# Nanobody design against the imqB carrier domain

The target is the carrier domain of the nonribosomal peptide synthetase imqB from *Aspergillus flavus*. The site spans helices and adjoining loops, mixing hydrophobic side chains with polar and charged ones.

Target sequence: AIATPKEEKLQKIWADALGVKSIQAEDNFFTIGGDSIAAMRLVGLARDQGLLLSVADIFQRPRLYEMAEKAAETG

Starting nanobody (VHH, 116 residues): EVQLVESGGGLVQAGGSLRLSCAASGSISNAVIRGWYRQAPGKQRVVVASIFRSGMIFYSNSVKGRFTISRDNAKNTVYLQMNSLKPEDTAVYYCWLLLKSDTEYWGQGTQVTVSS

Modelled complex:
């Protein structure tokens, strides 16, 4: 289940980047339709919301909950 | 059930080249990504290169321009051509694939050592 404000923010960003309605905390970005282009779009959308990620971070932490843990807040 | 077997690692001088191969023991038609990760001593395992089912490719910034990932679907094999090798490329290189079912498979790893 989505447990934190950061996870909730990232869930909305994933939904936008991937065009999907339902995203669970344990979902893997790449198995629900993400690719490297979607990952680059996600990085940009996340930055607009104050979350710093790289595409490499997405490969290494592809699940919503772990990606949220990795994402740094920029303030 | 898929088994991944890496080959092609070894010791090479800086500036040299190696070609890694990863053969899958079974059908990987439902793989969404195939790729390579590496782990240097005392470091976390990190992505090096990946190739999606569509043919789309990602390279980490540290290897872009020097490494080339490719595949041979008929042989269920993925390759990593590593050129202009540097001592900082020294690591155990792991073949990796992700299935649509969210199952991951990893190879046993092959050591690459780049001497100055």
């Amino acid at each position: 289940a989505i447990a934190t404000p950061k996870e909730e923010k990232l869930q909305k960003i994933w939904a936008d980047a991937l065009g999907v309605k339902s995203i669970q905390a344990e979902d893997n970005f790449f198995t629900i339709g993400g690719d490297s282009i979607a990952a680059m779009r996600l990085v940009g959308l996340a930055r607009d919301q104050g979350l710093l990620l790289s595409v490499a971070d997405i490969f290494q932490r592809p699940r919503l909950y772990e990606m949220a843990e990795k994402a740094a807040e920029t303030g | 059930e898929v088994q991944l077997v890496e080959s092609g690692g070894g010791l090479v001088q800086a500036g040299g080249s190696l070609r890694l191969s990863c053969a899958a023991s079974g059908s990987i038609s439902n793989a969404v990504i195939r790729g390579w990760y590496r782990q240097a001593p005392g470091k976390q395992r990190v992505v090096v290169a990946s190739i999606f089912r569509s043919g789309m490719i990602f390279y980490s910034n540290s290897v872009k321009g020097r490494f080339t990932i490719s595949r041979d679907n008929a042989k269920n094999t993925v390759y990593l051509q590593m050129n202009s090798l540097k001592p900082e490329d020294t690591a155990v290189y792991y073949c990796w694939l992700l299935l649509k079912s969210d199952t991951e498979y990893w190879g046993q790893g092959t050591q690459v050592t780049v001497s100055s």

Numbering is sequential along each chain, without an antibody scheme. Initially, the binder's framework, CDR1 and CDR2 gather around target F59. CDR2 also covers target D35, S36 and I37, while CDR3 reaches target N28, T31 and R63.

All structures and effects here are computational predictions, and real binding may differ. Each candidate is built on and compared with the template, the best design so far. Residues belong to the binder unless labeled as the target's.

## I33R/S50A/L98Q

This candidate probably brings a large loss in predicted affinity, and the model cannot place it reliably. In the template, I33 lies against target F30 and F59, S50 against target F59, and L98 against target T31. Burying arginine's charge beside aromatic rings may be costly, though the replacements are not tested separately.

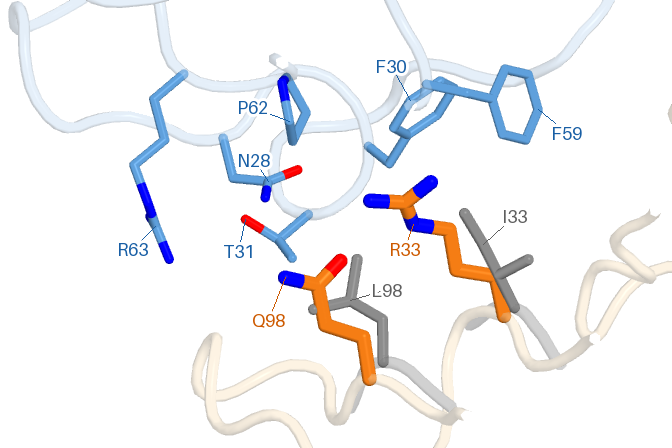
I33R and L98Q near target F30, T31 and F59, with old side chains gray, new ones orange and target residues blue. Throughout, dashed lines are the polar contacts of just the one model drawn; the discussion ignores those that don't recur across predictions.

## A31Y/M56S

As modeled, this pair appears to enhance binding, and it becomes the template. M56 rests across target D35, S36 and I37, whereas the smaller serine hydrogen-bonds to target S36. Position 31 makes no steady contact before or after. Elsewhere, V32 gains contact with target F30 and W96 with target F59, suggesting a closer fit.

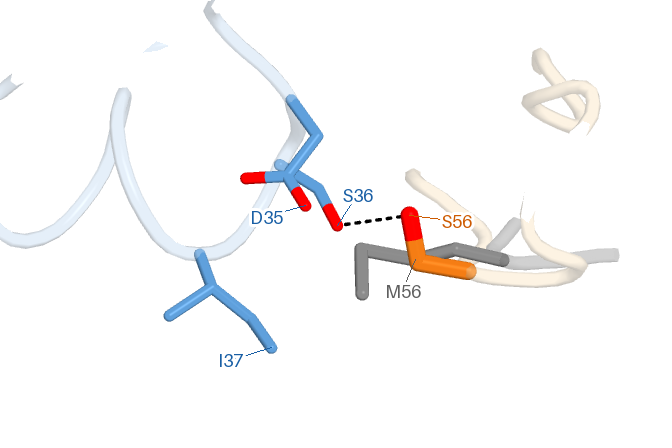
M56S beside target D35, S36 and I37.

## V32L/W96V/L99H

For this variant, predicted affinity declines. Leucine at 32 meets target T31 instead of target F30, and valine at 96 loses tryptophan's contact with target F59. Position 99 still only grazes target T31, whose backbone loses a hydrogen bond from K100. Poorer coverage of the target's aromatic rings may contribute.

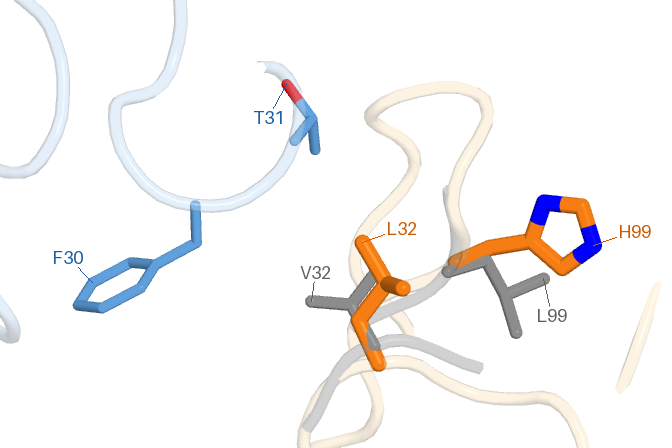
V32L and L99H beside target F30 and T31.

## I57V/F58L/D102G

This candidate is predicted to be a much weaker binder than the template, with no dependable placement. I57 only brushes target S36, so the other replacements seem likelier causes. They remove the F58 ring from target V55, A56 and F59, and the D102 carboxylate that hydrogen-bonds to target N28 and pairs with target R63.

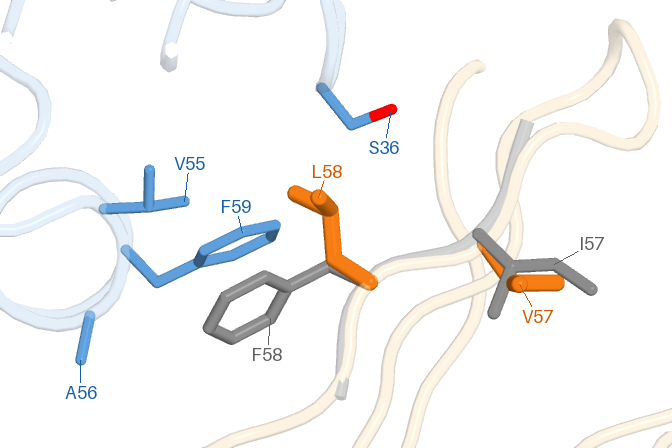
F58L and I57V overlaid on the template's pose, near target S36, V55, A56 and F59.

## F58I/D102S

Against the target, this variant is expected to perform far worse than the template. Its binding geometry is uncertain. The same ring and negative charge are gone, and a branched aliphatic side chain and a neutral hydroxyl apparently cannot together stand in for them.

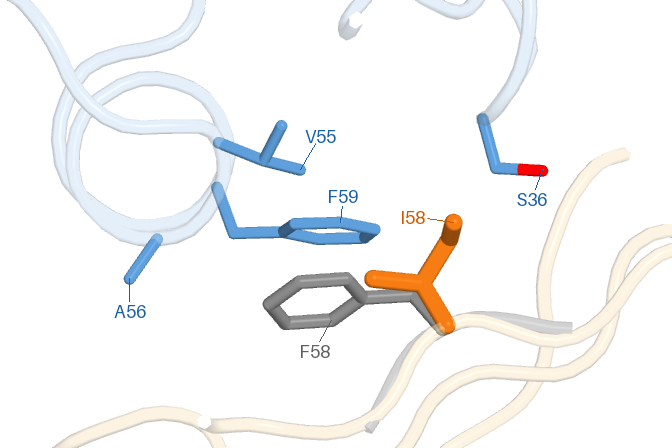
F58I overlaid on the template's pose, near target V55, A56 and F59.

## V32A/D102S

The prediction here is a large loss in affinity. Alanine at 32 no longer reaches target F30. Serine at 102 hydrogen-bonds to target T31 but gives up the bond to target N28 and the salt bridge with target R63. The S56 and K100 hydrogen bonds also disappear, so keeping F58 does not by itself preserve the interface.

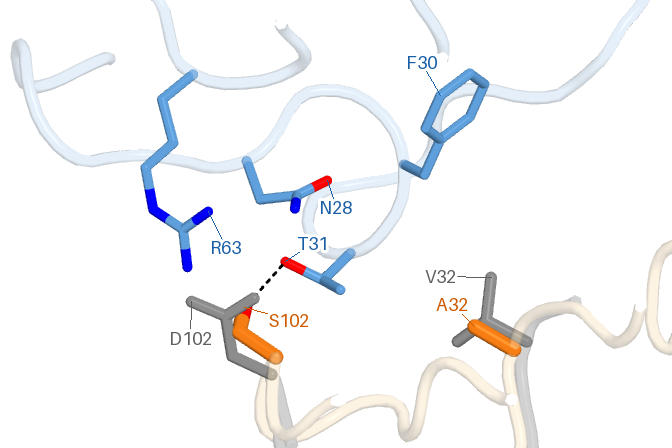
D102S and V32A with target N28, F30, T31 and R63.

## I33L/S56N/F58N

In the model, these replacements greatly impair binding. Leucine keeps position 33's contacts, but N56 loses the hydrogen bond to target S36, and N58 touches target F59 without covering target V55 and A56. W96 also leaves target F59, and D102 loses its bond to target N28. A small polar amide at 58 probably suits this hydrophobic patch poorly.

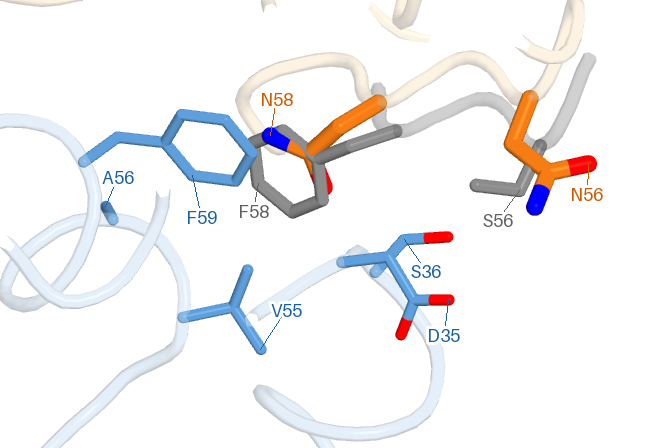
F58N and S56N with target S36, V55, A56 and F59.

## I57T/F58Y

Predicted affinity holds roughly steady for this variant, and the template stays. Position 57 still skims target S36, while tyrosine keeps contact with target V55 and F59 but not target A56. I33 loses target F59, and V46's contact and V47's backbone bond with target Q60 lapse. Retaining an aromatic ring at 58 may explain the tolerance.

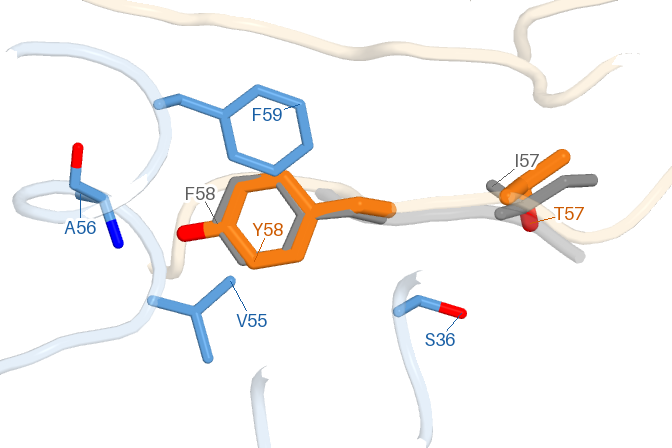
F58Y and I57T with target S36, V55, A56 and F59.

## S54R/S56F

This candidate is computed to be a weaker binder than the template. S54 lightly touches target D35, whereas arginine finds no steady partner here. Phenylalanine at 56 trades the hydrogen bond to target S36 for contact with target D35 and I37. A bulky nonpolar ring beside a carboxylate may be unfavorable.

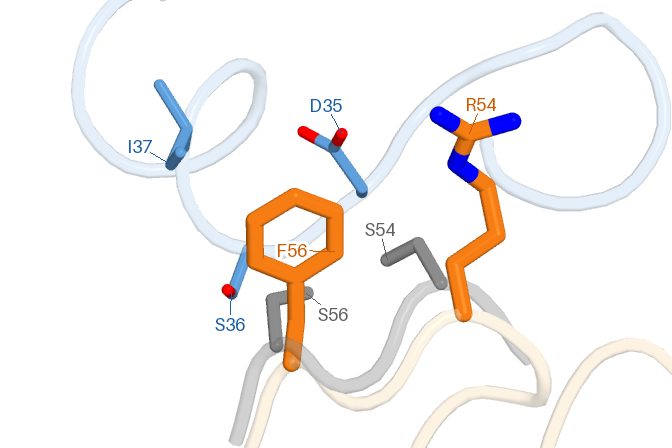
S56F and S54R beside target D35, S36 and I37.

## V32W/I33Q/S50I

This variant is predicted to perform far worse than the template, and no reliable complex emerges. V32, I33 and S50 together fit against target F30 and F59. Extra bulk at 32 and 50 could crowd those rings, while glutamine puts a polar group beside them.

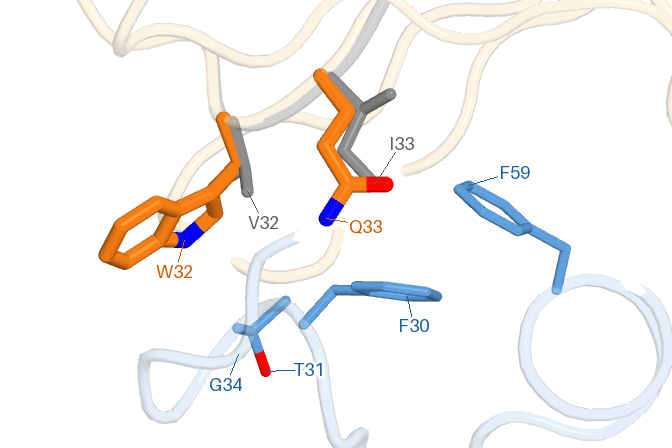
I33Q and V32W overlaid on the template's pose, near target F30, T31 and F59.

## F52I/F58L

A large loss in affinity is expected, with the binder's placement left unresolved. In the template, F52 contacts target F30, D35, S36 and F59, and F58 covers the neighboring patch. Both replacements remain hydrophobic, suggesting that ring shape or size matters at one or both positions.

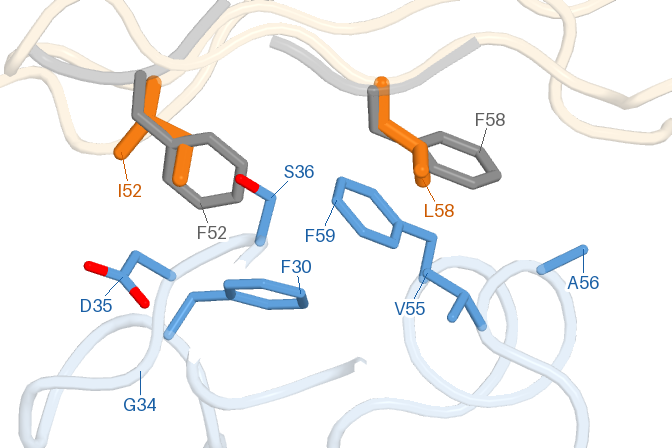
F52I and F58L with target F30, D35, S36, V55, A56 and F59.

## F52Y/W96L/D102Q

Modeled together, these replacements appear to impair binding severely, leaving no trustworthy pose. They add a hydroxyl to the F52 ring, remove the W96 ring from target F59, and neutralize the partner of target R63. Their individual costs cannot be separated.

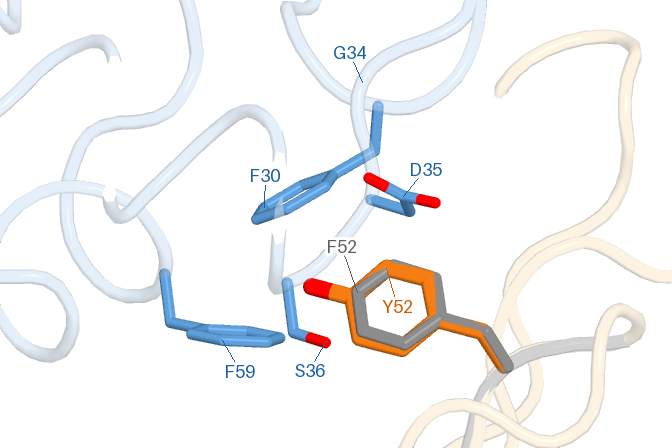
F52Y overlaid on the template's pose, near target F30, D35, S36 and F59.

## S56N/S101T

For this pair, computed affinity is about unchanged, and neither replacement is kept. Asparagine exchanges serine's hydrogen bond for glancing contact with target D35, S36 and I37. Position 101 has no steady partner in either form. The hydrogen bond at 56 therefore seems dispensable here.

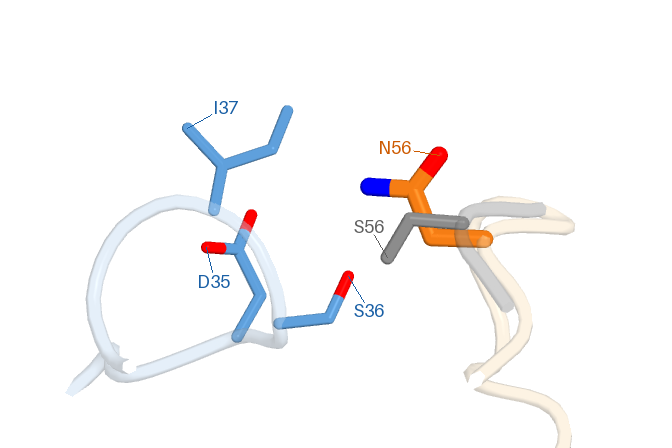
S56N beside target D35, S36 and I37.

## I33V/I57T

This candidate is predicted to be a stronger binder than the template and takes its place. Position 57 goes from slight contact to a backbone hydrogen bond with target S36. Valine at 33 withdraws from target F30 and only grazes target F59, while V46 loses target Q60. I57T makes no such bond alongside F58Y, so its effect probably depends on its neighbors.

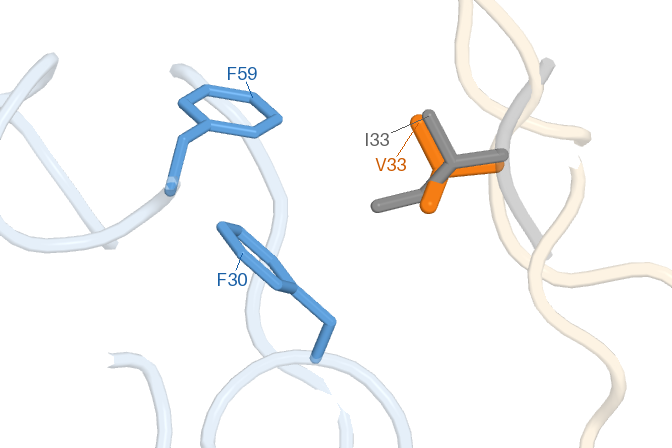
I33V beside target F30 and F59.

## S50A/F52Y/F58Y

Against the target, this variant is modeled to perform worse than the template. Positions 50 and 52 keep their partners, but Y58 loses target A56, and S56 loses its hydrogen bond to target S36. The added ring hydroxyls may disturb the fit, although the contacts do not establish a cause.

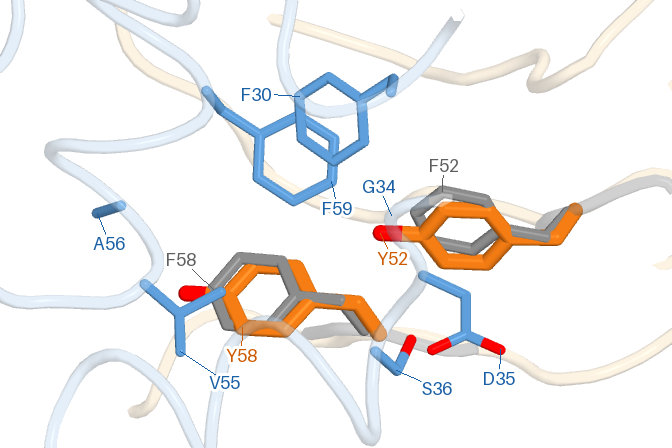
F52Y and F58Y with target F30, D35, S36, V55, A56 and F59.

## V33K/F52S/F58L

The computed result is a steep drop in affinity, without a credible binding arrangement. Both CDR2 rings that meet target F59 are removed, and lysine brings charge to a position bordering that residue. Together these changes probably dismantle the hydrophobic center of the interface.

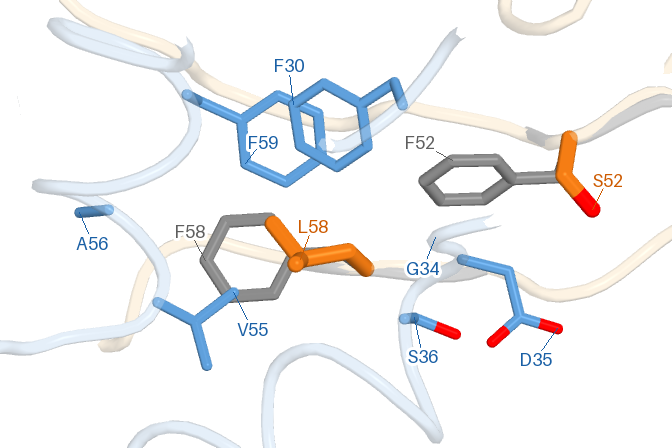
F52S and F58L overlaid on the template's pose, near target F30, V55, A56 and F59.

## R53K/S54R/E104N

In the model, this combination appears to enhance binding, and it becomes the template. Where serine only brushes target D35, R54 forms a salt bridge with it and hydrogen-bonds to the backbone of target G33. V46 regains target Q60, and S56 adds target I37. Positions 53 and 104 have no steady contacts before or after. Arginine plausibly contributes, but it makes neither bond in S54R/S56F, so context appears to matter.

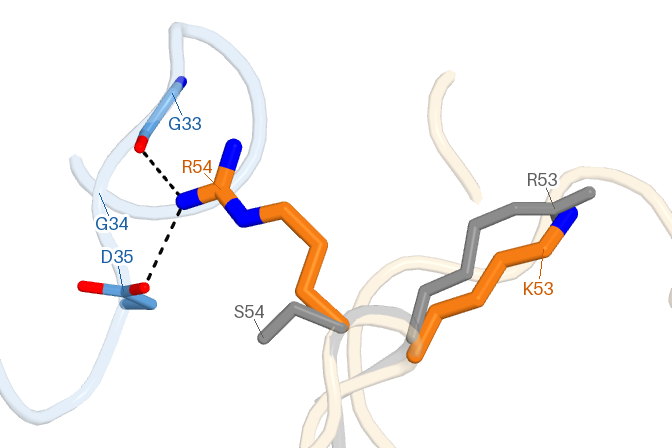
S54R and R53K near target G33, G34 and D35.

## V32W/S50L/R54H

For this variant, predicted affinity declines sharply, and the model settles on no clear pose. Histidine, shorter and mostly neutral, is unlikely to preserve arginine's salt bridge with target D35. Larger residues at 32 and 50 may again crowd target F30 and F59.

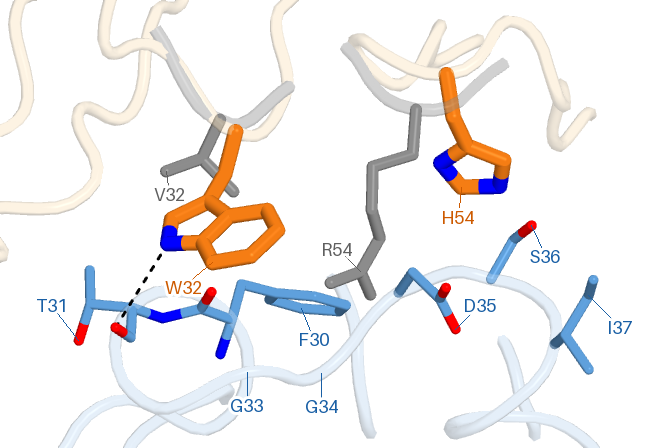
V32W and R54H near target F30, G33 and D35.

## The resulting design

The best design carries A31Y/I33V/R53K/S54R/M56S/I57T/E104N. It is predicted to bind far better than the starting nanobody, and its interface is modeled with confidence.

Final sequence: EVQLVESGGGLVQAGGSLRLSCAASGSISNYVVRGWYRQAPGKQRVVVASIFKRGSTFYSNSVKGRFTISRDNAKNTVYLQMNSLKPEDTAVYYCWLLLKSDTNYWGQGTQVTVSS

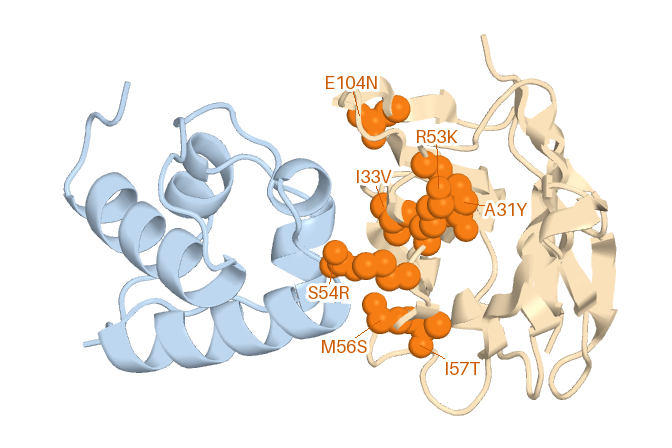
The final complex, with the target pale blue, the binder pale orange and side chains that differ from the start as orange spheres.

## What this target wants from a binder

The predictions favor aromatic coverage of target F30 and F59 and the adjacent target V55 and A56, supplied by F52, F58 and W96. Tyrosine at 58 is tolerated in one combination. Compact V32 and S50 fit beside these rings, while framework Y37, V46 and V47 hold target F59 and Q60.

Around this center, the favored designs match charges, with D102 opposite target R63 and R54 opposite target D35. A small polar residue at 56 and a backbone bond from T57 suit target S36, and L98 and K100 engage target T31.

The predictions disfavor removing the aromatic rings, neutralizing 102, adding bulk at 32 or 50, placing polar or charged residues at 33, and putting large hydrophobic residues at 56. Every candidate combines replacements, so these single-position preferences remain inferences.